Side-chain substitutions in a minibinder against a DUF559 domain-containing protein

The target is a DUF559 domain-containing protein from the Terrabacteria group, possibly just one domain of it: MYPGVYAPRQHNLTLRDRTIGAWLWSGRRAVIAGVAASALHGAQWIDDDAAIEVVWCNTRPPRGLVARDEVLADDEVTRVSGLPVTTLARTAYDLGRHLPRGQAVARLDALLRATPFSTADVLLLARRYPGARGVRRLRAVLPVVDAGAASPRETWLRLLLIDAGFPTPSTQIPVQKDWRLIAMLDMGWEKYQVAAEYDGDQHRTDRRRYAHDQRRLRTLAQLGWLIIRVIAEDRSEEVIARVRNALLTRGWCSPKRAAARGVAGPPRGAPAATAHLRPR

The starting design is a 92-residue minibinder: MKTKELLFQIQVKGLPIYAYKRDDGKFYIRLKAEKYYLVFEFDSQEEFFKFLMKLRKIIKENYDPELSVDERLEKIAEKLGVKPRKRKRRKR

Modelled complex:
Amino acid sequence: MYPGVYAPRQHNLTLRDRTIGAWLWSGRRAVIAGVAASALHGAQWIDDDAAIEVVWCNTRPPRGLVARDEVLADDEVTRVSGLPVTTLARTAYDLGRHLPRGQAVARLDALLRATPFSTADVLLLARRYPGARGVRRLRAVLPVVDAGAASPRETWLRLLLIDAGFPTPSTQIPVQKDWRLIAMLDMGWEKYQVAAEYDGDQHRTDRRRYAHDQRRLRTLAQLGWLIIRVIAEDRSEEVIARVRNALLTRGWCSPKRAAARGVAGPPRGAPAATAHLRPR
Amino acid sequence: MKTKELLFQIQVKGLPIYAYKRDDGKFYIRLKAEKYYLVFEFDSQEEFFKFLMKLRKIIKENYDPELSVDERLEKIAEKLGVKPRKRKRRKR
Repeated sequence: MYPGVYAPRQHNLTLRDRTIGAWLWSGRRAVIAGVAASALHGAQWIDDDAAIEVVWCNTRPPRGLVARDEVLADDEVTRVSGLPVTTLARTAYDLGRHLPRGQAVARLDALLRATPFSTADVLLLARRYPGARGVRRLRAVLPVVDAGAASPRETWLRLLLIDAGFPTPSTQIPVQKDWRLIAMLDMGWEKYQVAAEYDGDQHRTDRRRYAHDQRRLRTLAQLGWLIIRVIAEDRSEEVIARVRNALLTRGWCSPKRAAARGVAGPPRGAPAATAHLRPR
Repeated sequence: MKTKELLFQIQVKGLPIYAYKRDDGKFYIRLKAEKYYLVFEFDSQEEFFKFLMKLRKIIKENYDPELSVDERLEKIAEKLGVKPRKRKRRKR
């Protein structure tokens, strides 16, 4: 574990064990932050080997621990299970600043799913610390956070579709027949009855589950839904093409290509001269 | 809850909606924020699903990222003609 902190030799340490260990290593002085703080607040989908982040002025943290020498106000610290940890708002602020976009959105989705926090409070922290590293990234990720993502894979799929230029999908779409819930769709467009679902379970070891899923899919089709099922082996371009085709079949008009031709100008007799798109 | 079975939890614009079925056959919807919550009771599946769809719509249409989650809940409660209830704090 960390210097001066011991665990049984053959025990595989949990994220919680390593979080407690990091706090003890600091002499009970560090404040738990980042992904470990989000886990203490109830966020899921965090690997047990994830780095433990703390706010503490130390230049030589042991392996597996990140010490951040940052300003931390008293109202940005709370306690969870006796551990000092960043508040919900500060934890979200740090995740959005410190992680690459895709990871930041996935972690913020998971935190928001576990416990509601106010985007307004996170933005207040951005104003409290003008010029903090990563604040521009934070401001860019907050609008696309969606607690309806039940896993990082759903976050990935949602961002893939947003970045491909489709309308922002709704998450967790309830579908009923005879006032019975028959499905909660991962994401999609109710107007077009098109949905995308991430199928992470490649094992159909339970025949009853397989038969149930097949009946569910037939019922959804009878109700007019086009369901794009996505697996880990699918290429992003394939997924985008399947969703585009489904939306076009349902009457969606793609604005992305029209916007590019709009720079060149639609012909009233001739297209306008092509403007170069790099001026931004 | 032992007298209530959680049917599902969904998230709409960062506000969790919890749906329960009680042993007496009634349906409940809870909408939770940080300090306050709303709760609704239904005797039939039809009323329950109609309200769920209405609630999802109201939350989306009244979204304001400059408001706190409790302020958003209060705005939703006004649209529905109800008052929020205060959540109990376990720790002191």

The binder's first strand lies against target Gln172, Leu181, Met184 and the loop at Ala147 and Gly148. Its first helix covers target Pro174 and Trp179, and its second reaches Ser118. All structures and binding changes here come from computation, with nothing measured.

The first variant changes binder phenylalanine 8, which rests on target Leu181 and Met184, to isoleucine. When it is introduced into the starting design, predicted binding is essentially unchanged. Ile8 touches only Leu181, so a smaller hydrophobic group seems adequate. Phe8 stays.

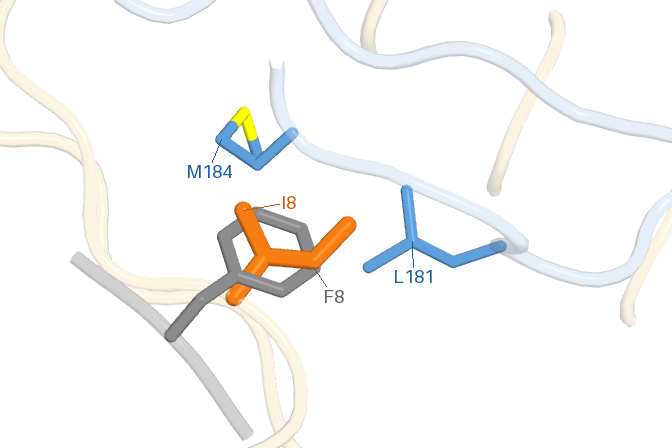
Phenylalanine 8 to isoleucine near target Leu181 and Met184, with the old side chain gray, the new one orange and target residues blue. Only one of the repeated predictions is pictured each time, with dashes for its possible hydrogen bonds; the description keeps to bonds found in a majority of the models.

Binder glycine 14, in a loop that grazes target Leu112 and Pro116, becomes lysine. This produces a large loss in modelled binding. Lys14 reaches target Leu112 and Val145, but the loop may need glycine's small size or backbone freedom more than those contacts.

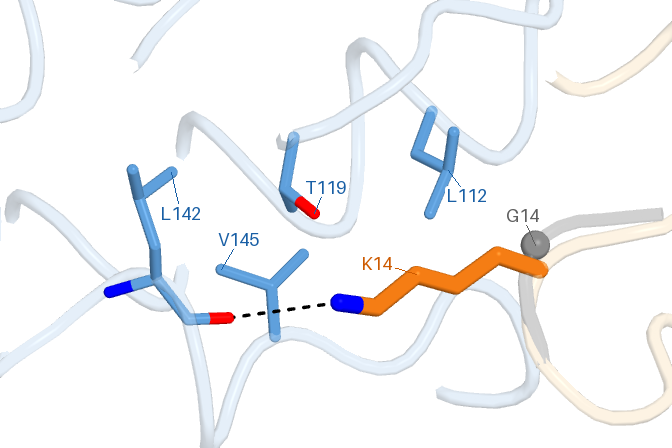
Glycine 14 to lysine, with target Leu112, Thr119, Leu142 and Val145.

In the binder's first helix, methionine 53 leans on target Pro174. The short version for changing it to valine: binding is predicted to be far worse. Val53 has no stable contact, and the backbone hydrogen bonds from binder Gln11 to target Gln172 and binder Val69 to target Ser118 disappear. A short, beta-branched residue, poorly suited to helices, may unsettle the wider interface.

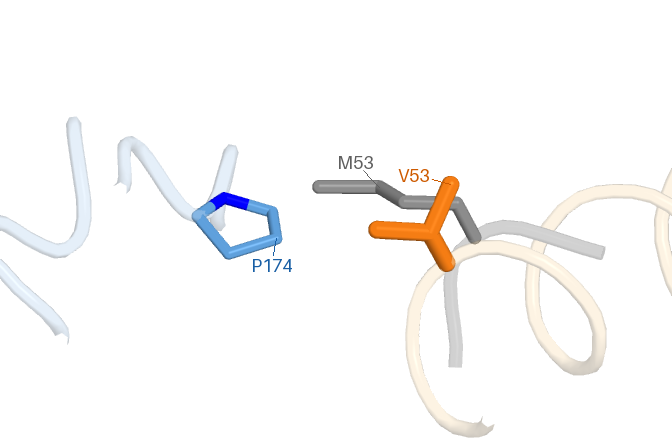
Methionine 53 to valine, with target Pro174.

Binder valine 69, whose backbone hydrogen-bonds to target Ser118 from the second helix, becomes isoleucine. With the starting design as reference, computed affinity increases. Ile69 keeps that bond and also meets target Pro116, so the extra carbon probably extends nonpolar packing to the proline ring. This variant becomes the running best.

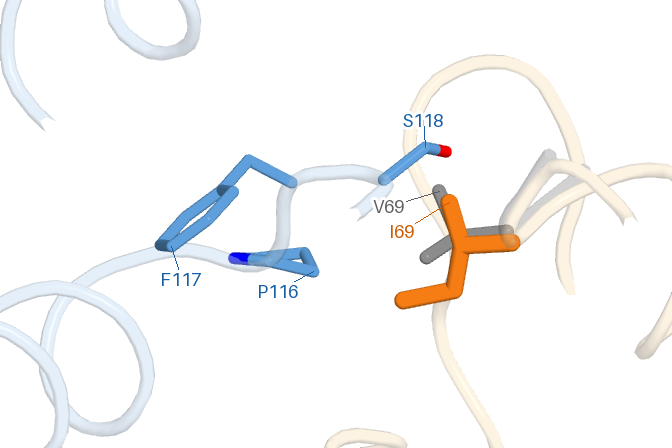
Valine 69 to isoleucine, with target Pro116, Phe117 and Ser118.

At the binder's C-terminus, arginine 92 touches target Val80 and is changed to serine. The variant's predicted binding parallels the running best. Ser92 makes no lasting contact, which suggests that the Val80 interaction contributes little. Arg92 is retained.

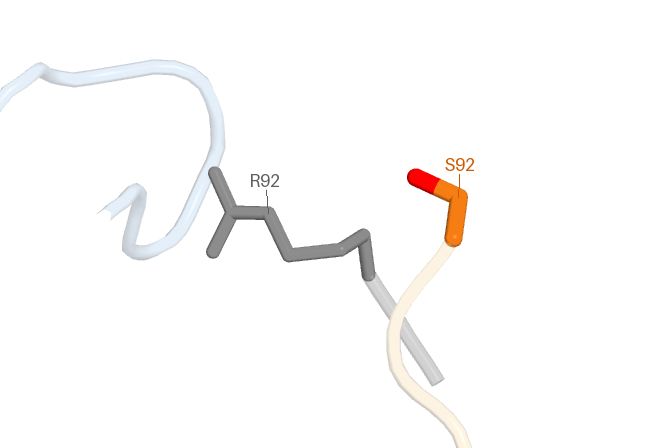
Arginine 92 to serine, with the old binder laid onto the new pose and no target residue near enough to draw.

Binder phenylalanine 49 sits in the first helix, against target Gln176, Trp179, Arg180 and Leu181. Introducing serine here sharply lowers expected affinity. Ser49 contacts only Trp179, including a hydrogen bond to its backbone. That polar bond apparently cannot replace the broad surface the aromatic ring covers.

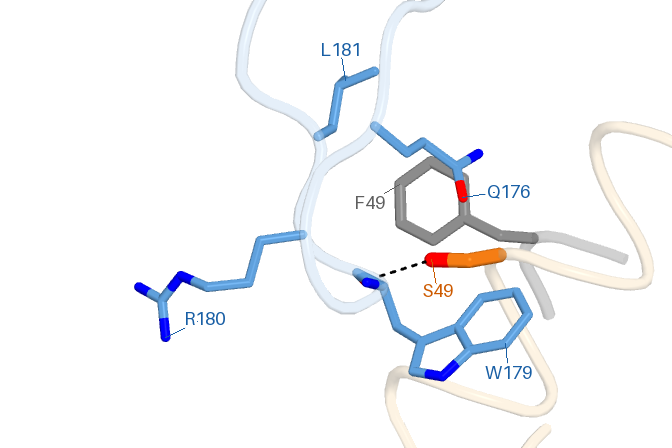
Phenylalanine 49 to serine, with target Gln176, Trp179, Arg180 and Leu181.

One turn away, binder glutamate 46 also lies against target Trp179. When phenylalanine replaces it in the running best, predicted binding is greatly weakened. The complex cannot be placed reliably, so there are no trustworthy contacts to explain the loss. An aromatic ring beside a tryptophan does not guarantee useful stacking.

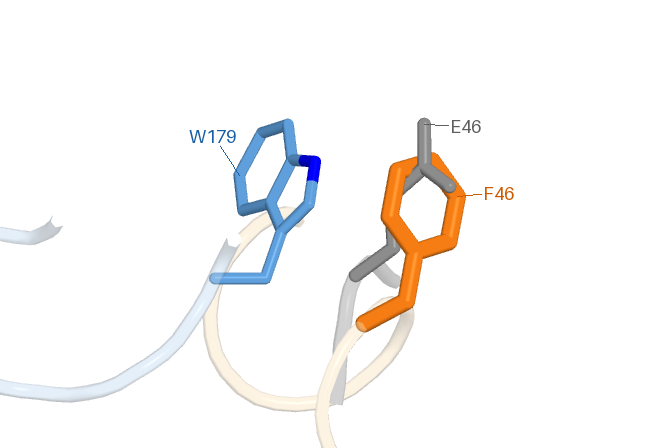
Glutamate 46 to phenylalanine, with target Trp179.

Binder glutamine 11, on the first strand, touches target Ala147 and Gly148 and makes a backbone hydrogen bond to Gln172. Introduced here, lysine produces a large loss in computed binding. Lys11 keeps the Ala147 and Gln172 interactions, lies along target Arg113, and hydrogen-bonds to the backbones of Leu112 and Arg113. However, the binder shifts and the Gly148 contact goes. The new placement may fit worse overall, even though it separates the like charges of binder Glu34 and target Asp121.

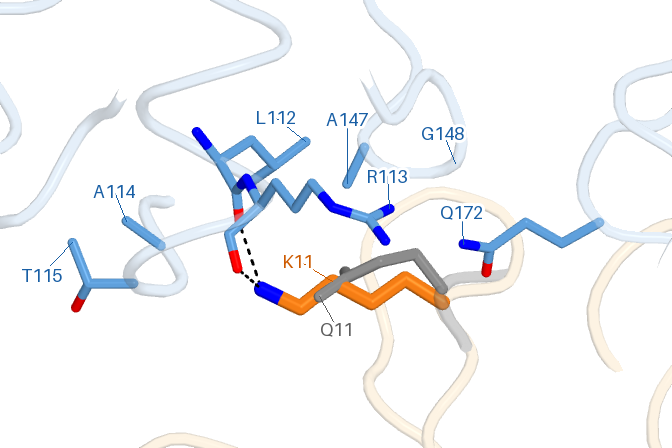
Glutamine 11 to lysine, with target Leu112, Arg113, Ala147, Gly148 and Gln172.

Binder methionine 53, the neighbour of target Pro174, is now changed to glutamine. In short, the prediction is worse binding. Gln53 holds no steady contact with the target. Its length is similar to methionine's, so the polar amide is probably a poorer partner for the proline ring.

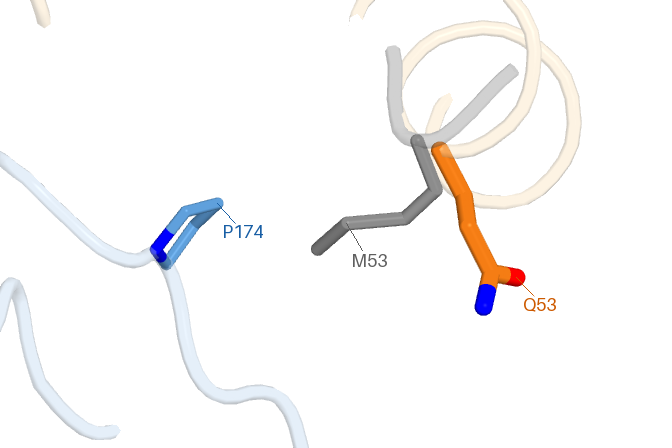
Methionine 53 to glutamine, with target Pro174.

Binder glutamate 46, beside target Trp179, becomes asparagine. Relative to the running best, modelled affinity decreases steeply. Asn46 still touches Trp179, while binder Gln11 loses target Gly148. That hardly explains so large a drop, though asparagine's low helix propensity may contribute.

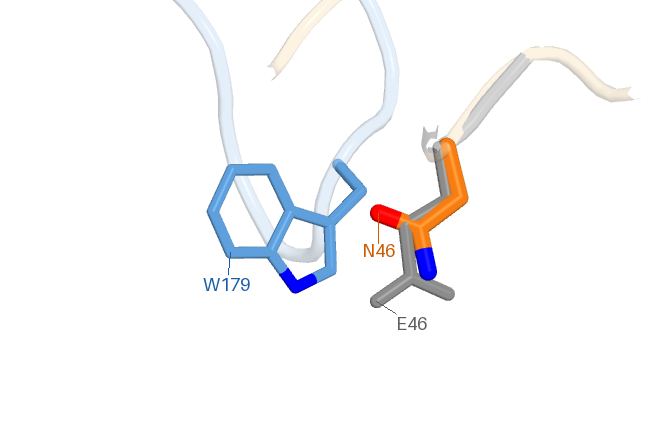
Glutamate 46 to asparagine near target Trp179, with the old binder laid onto the new pose.

On the first strand, binder isoleucine 10 contacts target Gln172 and Met184 and is changed to methionine. This variant outperforms the running best in predicted binding. Met10 has the same partners, while binder Gln11 loses target Gly148 and binder Lys60 loses a salt bridge to target Glu190. The contacts alone do not explain the gain, but a flexible, unbranched chain may fit this surface better. Met10 is carried forward with Ile69.

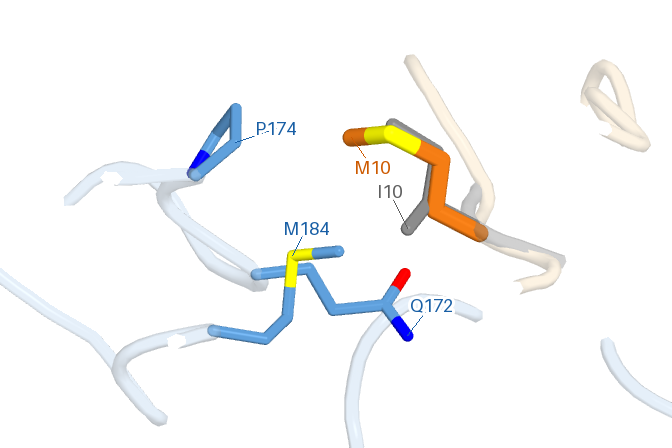
Isoleucine 10 to methionine, with target Gln172, Pro174 and Met184.

Binder lysine 32, on the third strand, has no consistent contact with the target. Introducing tryptophan lowers computed affinity. Trp32 finds no partner either, so the cause is presumably indirect, perhaps an effect of added bulk or lost charge on the binder itself.

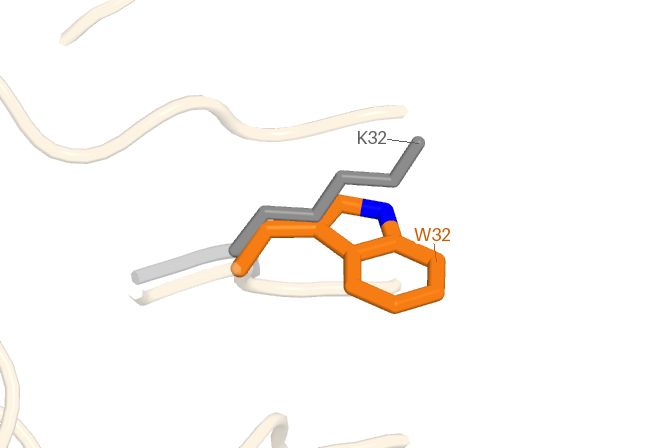
Lysine 32 to tryptophan, with no target residue near enough to draw.

In the running best, binder glutamine 11 now hydrogen-bonds to the backbone of target Arg113, touches Ala147 and keeps its own backbone bond to Gln172. When tyrosine is introduced here, predicted binding improves. Tyr11 preserves all of these and adds close contact with Arg113 and Gly148. The ring plausibly supplies a flat packing surface, which lysine lacks, while still offering a hydrogen-bond donor. Tyr11 is kept.

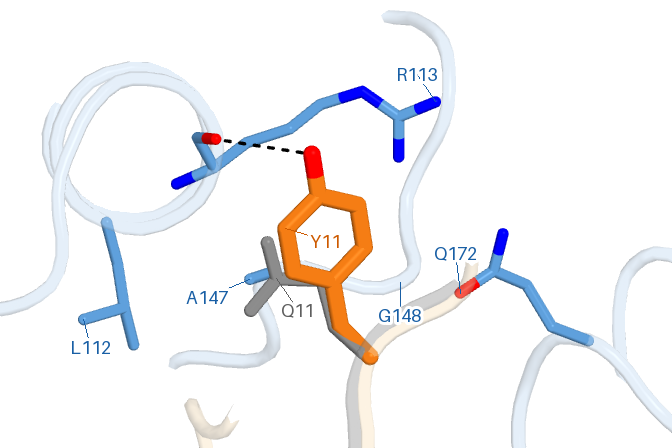
Glutamine 11 to tyrosine, with target Leu112, Arg113, Ala147, Gly148 and Gln172.

Binder methionine 53, which by now only brushes target Pro174, becomes phenylalanine. This produces no net change in modelled binding. Phe53 contacts target Pro174 and Gln176, and binder Lys60 regains its salt bridge to target Glu190. Taken with valine and glutamine, this suggests that a large nonpolar residue suffices here, with little to gain from extra contacts. Met53 stays.

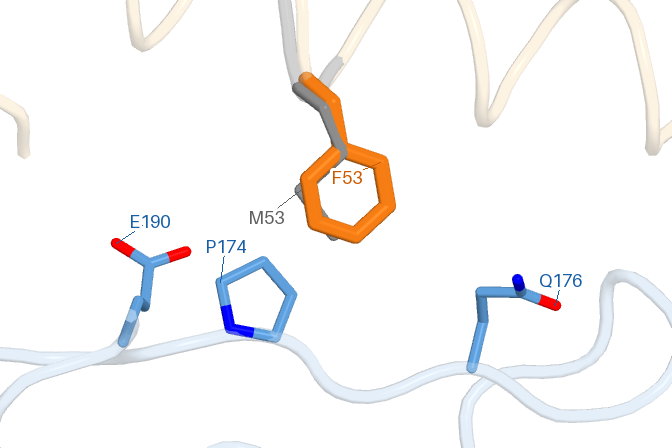
Methionine 53 to phenylalanine, with target Pro174, Gln176 and Glu190.

The best design overall combines isoleucine 10 to methionine, glutamine 11 to tyrosine and valine 69 to isoleucine. It has a confidently modelled interface and is predicted to bind far better than the start: MKTKELLFQMYVKGLPIYAYKRDDGKFYIRLKAEKYYLVFEFDSQEEFFKFLMKLRKIIKENYDPELSIDERLEKIAEKLGVKPRKRKRRKR

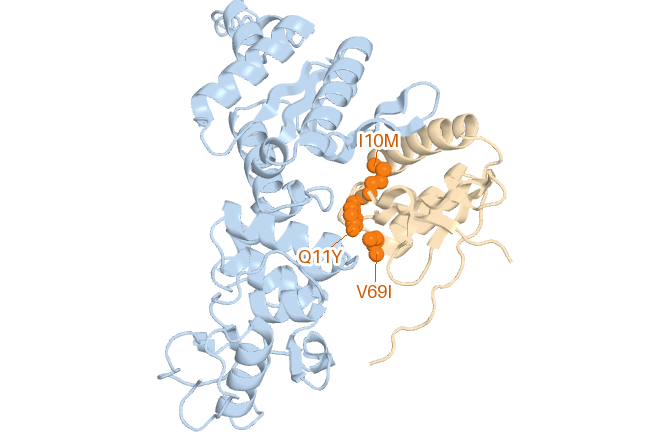
The final complex, with the target pale blue, the binder pale orange and side chains that differ from the start as orange spheres.

On the binder's first strand, the predictions favor a hydrophobic residue at 8 against target Leu181, methionine at 10 against Gln172, and tyrosine at 11 against Arg113, Ala147 and Gly148. On the second helix they favor isoleucine at 69, reaching target Pro116. The backbone hydrogen bonds to target Gln172 and Ser118 persist through every gain.

On the first helix, they favor keeping Phe49 and Glu46 around target Trp179, with methionine or phenylalanine at 53 near target Pro174. They disfavor serine at binder position 49, phenylalanine or asparagine at 46, valine or glutamine at 53, lysine at 11 or 14, and tryptophan at 32, even where such changes add a new contact.